Designing a minibinder against CcdB

The target is CcdB, a bacterial toxin that poisons DNA gyrase.

Target sequence: MGQFDVHANPGRLTREAMPFLLDVQSNFFRSQPRRLVVPLIRKTLLRTTDPAIHKVFEIEGVAVLLNPLDMTTVPVDRLGRSVGSLAHRADDIIAAIDWVISRAFD

The starting binder, 85 residues long: SPRTPEEREWDLSAFGSLSRLAKRLARRIKEDPSLAEDPNIQASLREIRSQMEKLIEANPDLKKRLASVQEAQREVGLLHYFEFN

Backbone model:
Amino acid sequence: MGQFDVHANPGRLTREAMPFLLDVQSNFFRSQPRRLVVPLIRKTLLRTTDPAIHKVFEIEGVAVLLNPLDMTTVPVDRLGRSVGSLAHRADDIIAAIDWVISRAFD
Amino acid sequence: SPRTPEEREWDLSAFGSLSRLAKRLARRIKEDPSLAEDPNIQASLREIRSQMEKLIEANPDLKKRLASVQEAQREVGLLHYFEFN
């Protein structure tokens, strides 16, 4: 379990729209009881994207979008199974999160 | 089958995300009305509606949280996508 691990959404009713959660929490905070996650939503739900934030991935044959405006925390014991890692895309993911968090005032 | 409090919290969060996606599309259509006739936009609205419907079926109280998405879609003439039984 760690940063950029991809977890299956354990929620049966929401899994079709949001098949995965991306762990974005720094490994400095690995021992915390909650993980900071960003939903990976089916690409077909949002066909008018902002490429600065809605990064595209393919996971288990499904095209998904990073949805960083819906970033949230989840208790560790409620994360679904790990299905892989997006650590090789870390720069893209961090850039999208930075865009949401870091901005020029005015 | 009965939903746990944790499942209901997750469903509420997902419903909020779907509502925000629908409102984003309404804003884009308000800015460019030709998008209302774009087949890809229409397909996205139908998919968002379908996912919201499943959540409402499992959590009927979510109907109380439709006002803002319905108003946004009404402004662009697309309220019919977000009328639920």

The site spans the target's helical stretch R12 to A17, its strand residues L21, P39, I41 and V74, and its T44 to T48 segment, along with the charged D70 and R78. The binder faces it mainly with helices 1 and 3. All structures and binding effects here are computed predictions, not experimental findings. Each design is made from the best one so far, called the template, and compared with it. Replacements always refer to the binder.

What does D11→Y do, where the helix 1 aspartate only grazes target L13 and T14? The design ranks far worse. No reliable pose emerges, perhaps because the ring needs more room than this spot offers.

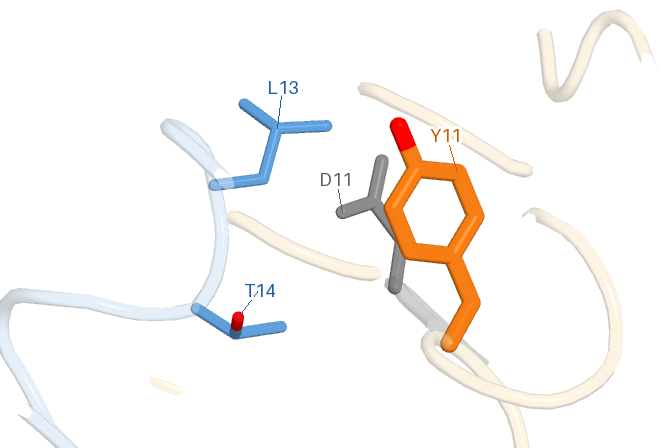
D11→Y by target L13 and T14, with the old side chain gray, the new one orange and target residues blue. Throughout, dashed lines are the polar contacts of just the one model drawn; the text counts only contacts that most of the models share.

How does L25→M/A58→V fare, when L25 in helix 1 brushes target T48 and A58 in helix 3 brushes target L13? It ranks about level, and the template stays. The valine settles against L13, while the methionine remains peripheral.

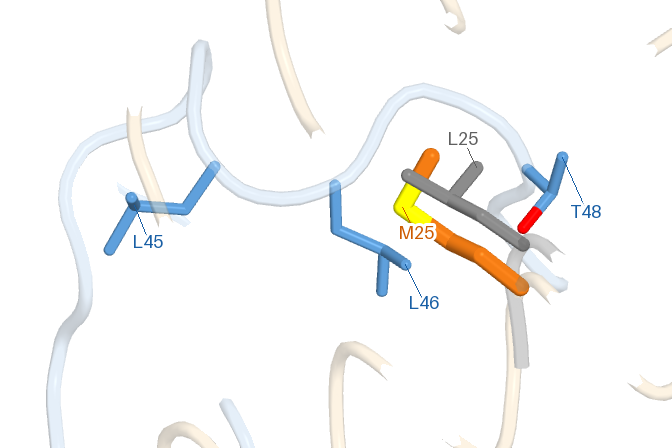
L25→M near target L45, L46 and T48.

What about E47→I, at a helix 3 glutamate that hydrogen-bonds to target T44 and leans on L45? This scores below the template. Isoleucine meets target E16 and L45 but cannot hydrogen-bond, and binder K54 loses its salt bridge to E16. Those polar losses probably matter.

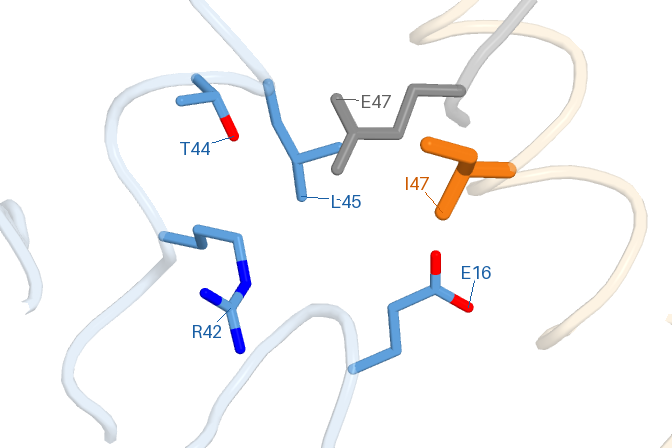
E47→I among target E16, R42, T44 and L45.

In helix 3, Q51 hydrogen-bonds to target E16 and touches A17, so what follows from Q51→H? The design ranks higher and becomes the template. Histidine lies against both residues, suggesting that a flat ring's packing can outweigh the lost hydrogen bond.

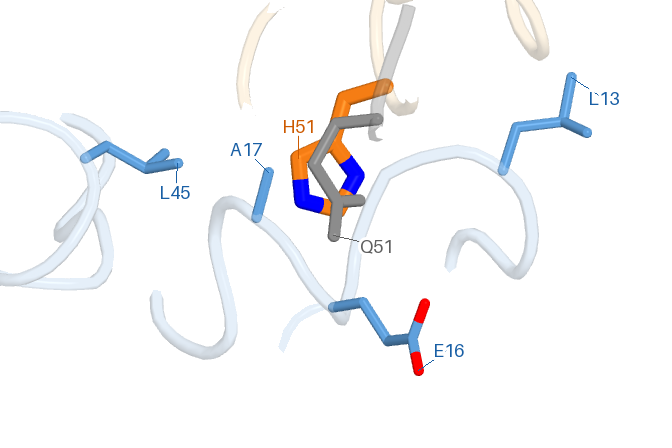
Q51→H with target L13, E16, A17 and L45.

What happens with S17→I, where the helix 1 serine hydrogen-bonds to target D70? It is predicted to boost binding greatly and is carried forward. Isoleucine still touches D70 and also reaches target M18 and P39, likely covering a nonpolar patch that serine leaves open.

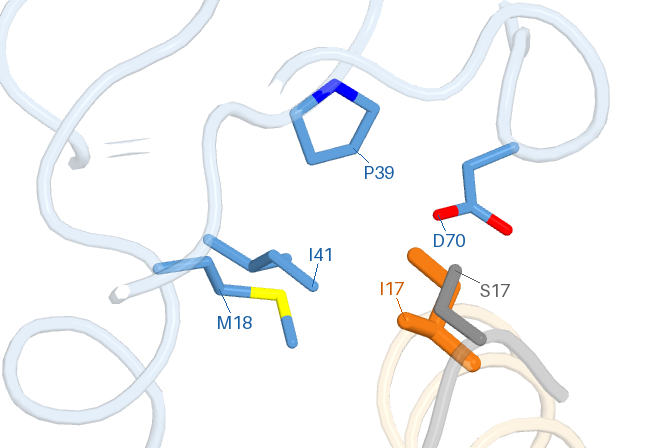
S17→I amid target M18, P39, I41 and D70.

And R3→K/H51→Y, given that loop residue R3 rests on target L13 and H51 on target E16, A17 and L45? The ranking hardly moves, so neither is kept. Lysine finds no lasting contact, while tyrosine covers the same residues as histidine.

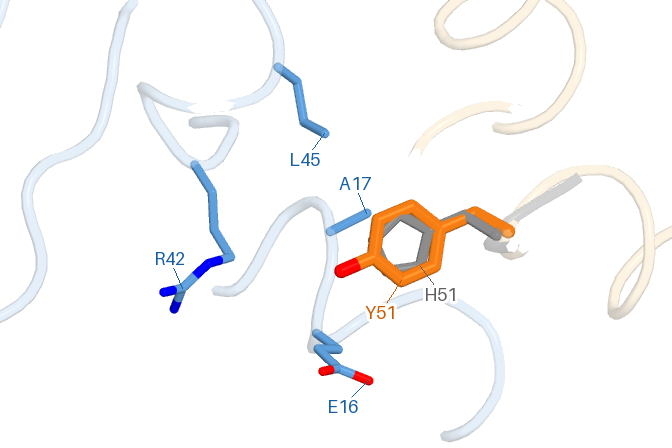
H51→Y beside target E16, A17, R42 and L45.

W10 in helix 1 hydrogen-bonds to target T14 and spreads over M18, L21, P39 and V74; what does W10→M change? It scores about even and is not adopted. Methionine touches only T14 and L21, so the contacts do not explain why it holds up.

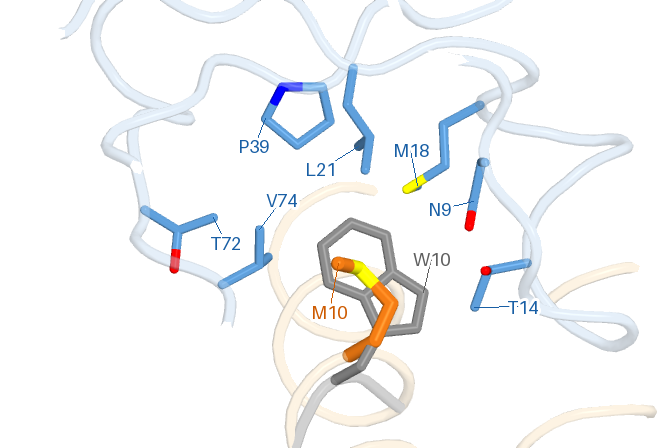
W10→M facing target T14, M18, L21, P39 and V74.

What comes of S44→P, where the helix 3 serine hydrogen-bonds to target R47 and the backbone of T44? Predicted binding is essentially unchanged, and serine stays. Proline nestles against target L45 and R47, possibly offsetting the missing hydrogen bonds.

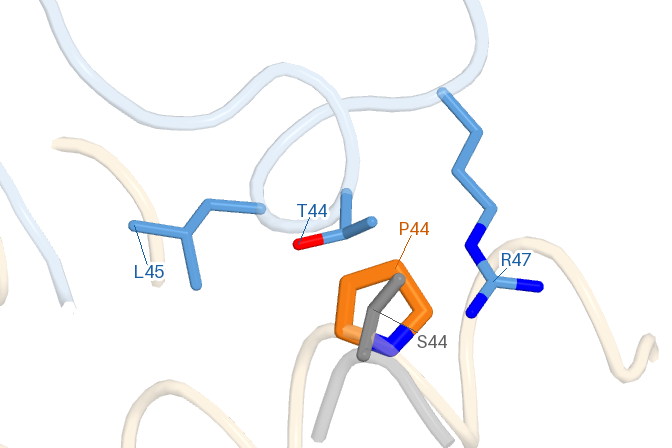
S44→P next to target T44, L45 and R47.

How does S44→Y do at that same hydrogen-bonding serine? It scores far below the template. The model cannot place the binder with confidence, plausibly because a large ring crowds a close approach to the target.

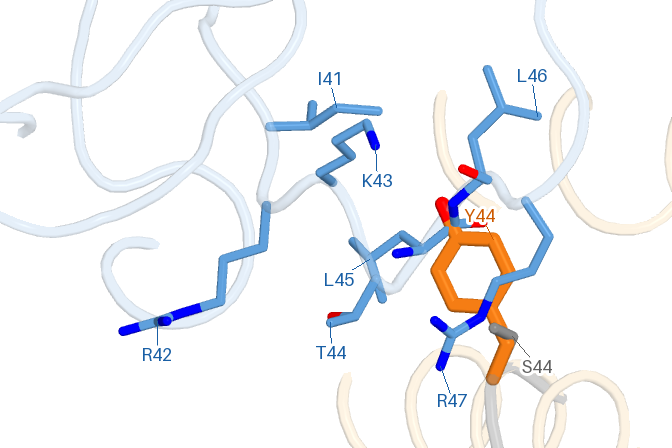
S44→Y laid onto the earlier design's pose, near target T44, L45, L46 and R47.

What of W10→Y, at the tryptophan stretching from target T14 to V74? The design ranks lower. Tyrosine only skims target T14, V74 and R78. Since methionine is tolerated, reaching nonpolar surface such as target L21 may matter more than being aromatic.

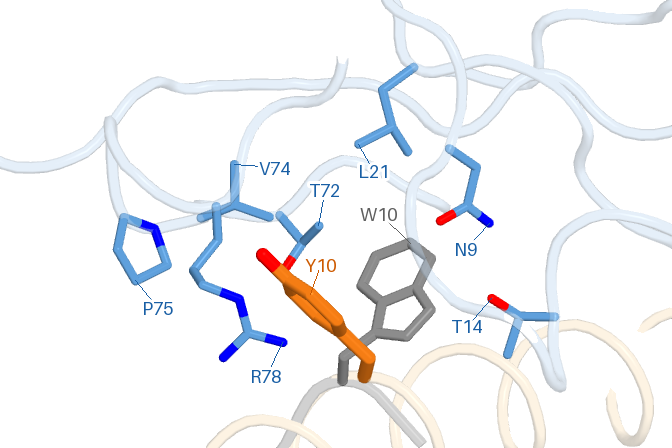
W10→Y with target T14, L21, V74 and R78.

Where does L18→I/L55→M land, with L18 in helix 1 grazing target A17, M18 and L45, and L55 in helix 3 resting on target L13? It ranks worse. Isoleucine meets target M18, methionine shifts to T14, and binder R3 leaves L13. Disturbed packing around L13 may contribute, but the replacements cannot be judged separately.

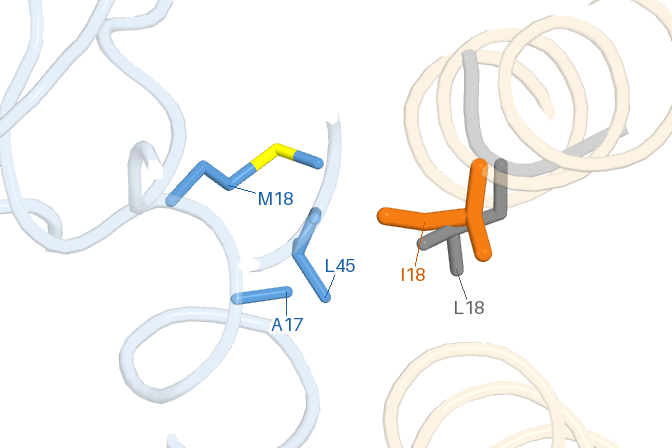
L18→I near target A17, M18 and L45.

What does A14→L/H51→Y bring, when A14 in helix 1 touches target T14 and M18, and H51 touches target E16, A17 and L45? The pair scores above the template and replaces it. Leucine adds target A17, and tyrosine keeps histidine's partners. Elsewhere, binder E9 switches its salt bridge from target R34 to R78, and W10 leaves T14. Fuller nonpolar packing may help, though neither replacement is tested alone.

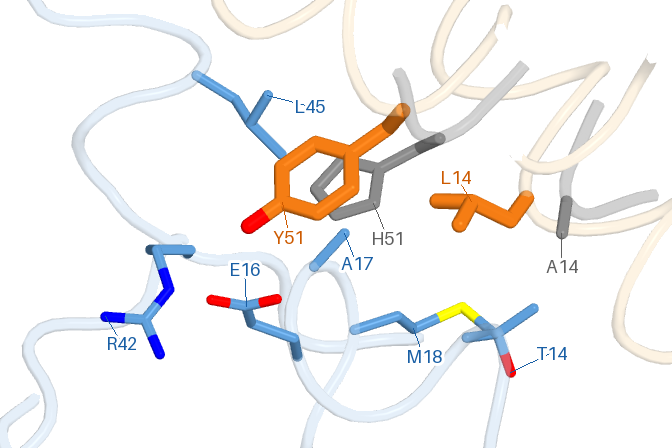
A14→L/H51→Y around target T14, E16, A17, M18 and L45.

R28 in helix 1 scarcely reaches target T48, so what does R28→Q do? It ranks about the same and is left out. Glutamine and binder R24 both hydrogen-bond to T48, but binder E47 loses a salt bridge with target R47, perhaps an even trade.

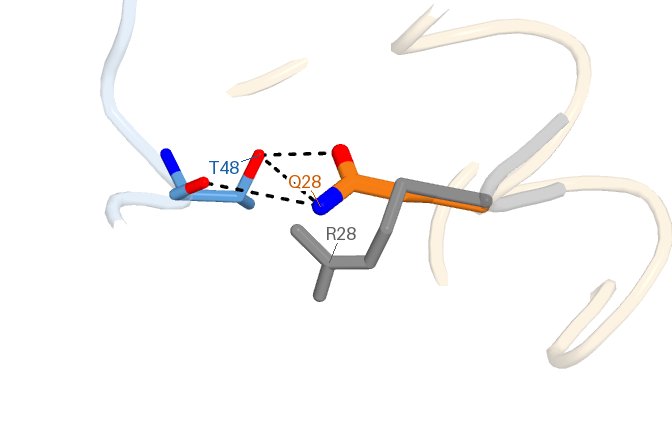
R28→Q beside target T48.

How about E47→F, where the glutamate pairs with target R47, hydrogen-bonds to T44 and touches L45? This is predicted to diminish binding sharply. The ring meets target A17, L45 and L46, while binder E9, S44 and K54 lose their polar links. As with isoleucine, nonpolar contact seems a poor substitute for the glutamate's bonds.

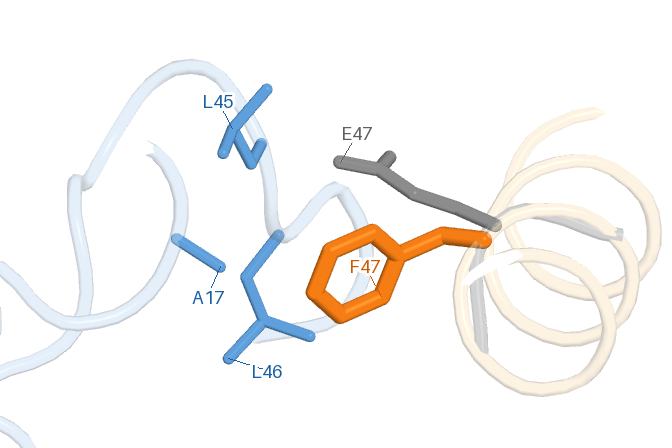
E47→F by target A17, L45 and L46, with the old binder laid onto the new pose.

What is the effect of E7→L, at a helix 1 glutamate in faint contact with target R12? The design scores below the template. Leucine only brushes target G11 and R78, and binder E6 takes over E9's salt bridge to R78. An acid may suit these arginine-rich surroundings better.

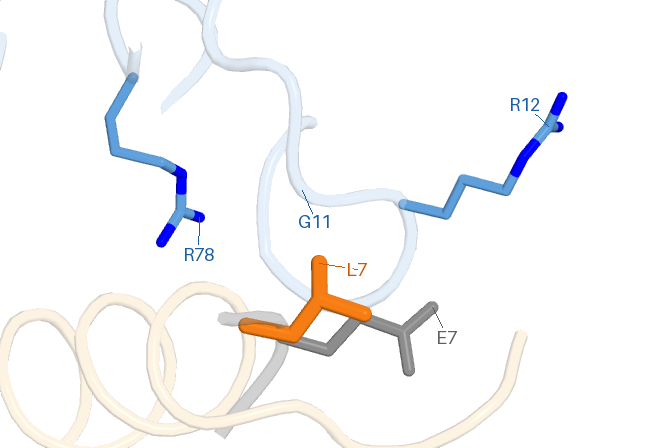
E7→L near target G11, R12 and R78.

With binder L18 now against target L45, how does L18→M perform? It ranks lower. Methionine keeps that contact, but binder E47 loses its packing with target T44 and its salt bridge to R47. Leucine's shape may help seat the neighboring helix.

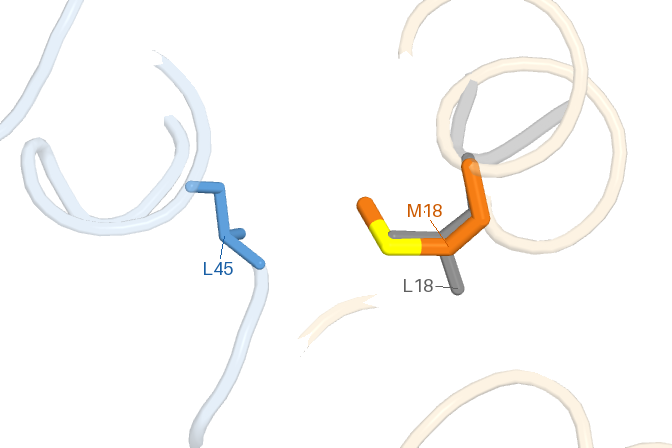
L18→M against target L45.

What about E7→F, at the glutamate lying close to target R12? It ranks far worse. Phenylalanine reaches target P10, V74 and R78, yet the link from binder E9 to R78 breaks again, and binder R3 and I17 leave target L13 and I41. Removing the acid may again be costly, with the bulk adding disruption.

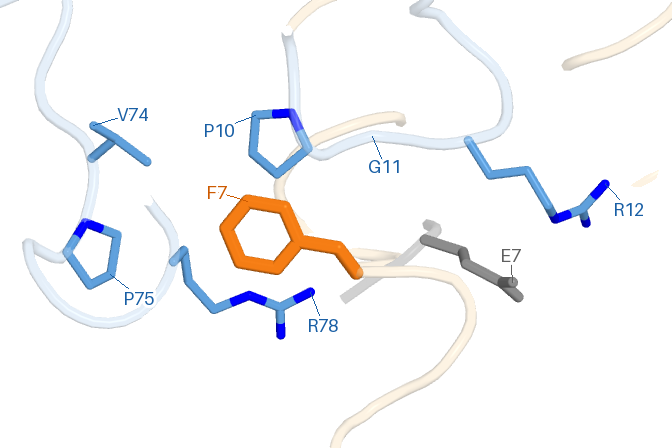
E7→F among target P10, R12, V74 and R78.

And what does S44→D do, where the serine hydrogen-bonds to the backbone of target T44? It is predicted to diminish binding. Aspartate instead touches target L46 and R47 and hydrogen-bonds to T48 and the nearby backbone. These bonds may not repay the cost of partly burying a charge.

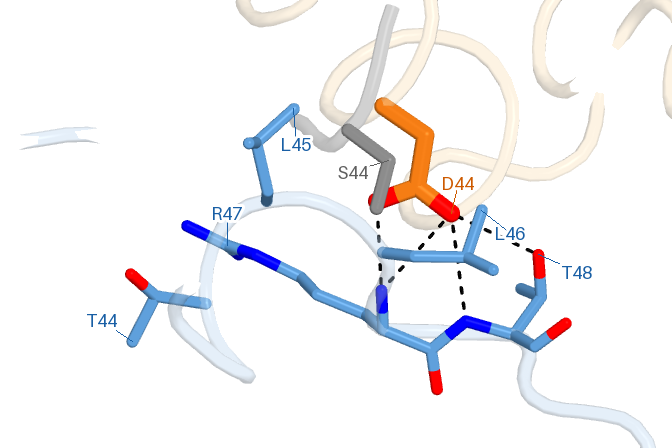
S44→D along target T44, L45, L46, R47 and T48.

Which design is best overall? It carries A14→L/S17→I/Q51→Y, with position 51 changed by way of histidine. It ranks far above the start, and its interface is predicted with confidence.

Its sequence: SPRTPEEREWDLSLFGILSRLAKRLARRIKEDPSLAEDPNIQASLREIRSYMEKLIEANPDLKKRLASVQEAQREVGLLHYFEFN

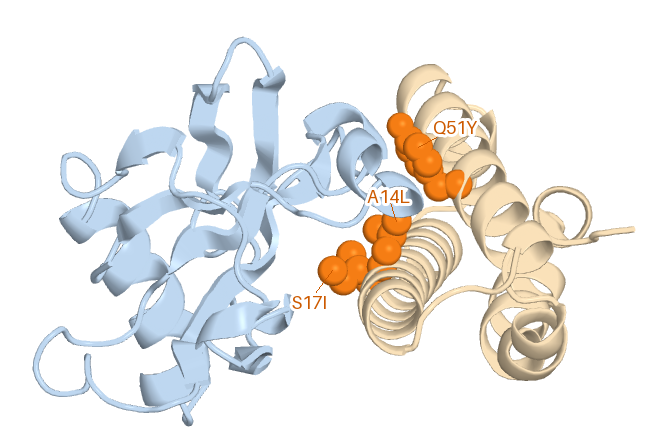
The final complex, with the target pale blue, the binder pale orange and side chains that differ from the start as orange spheres.

So what does CcdB want from a binder? The predictions favor a nonpolar face on helix 1. The clearest gain is isoleucine at binder position 17, against target P39, I41 and D70. Leucine at 14 covers target T14, A17 and M18 in the best design, and leucines at 18, 21 and 25 meet target L45 and L46. Position 10 suits tryptophan or methionine, reaching target L21. On helix 3, the predictions favor a ring at 51 over target E16 and A17, a small uncharged residue at 44, and glutamate at 47 for target T44 and R47. Binder L55 rests on target L13, and salt bridges join binder E9, R20 and K54 to target R78, D70 and E16.

The predictions disfavor tyrosine at binder positions 10, 11 and 44, aspartate at 44, methionine at 18, and nonpolar replacements for the glutamates at 7 and 47. Extra contacts alone do not ensure a better rank, especially when existing polar links are lost.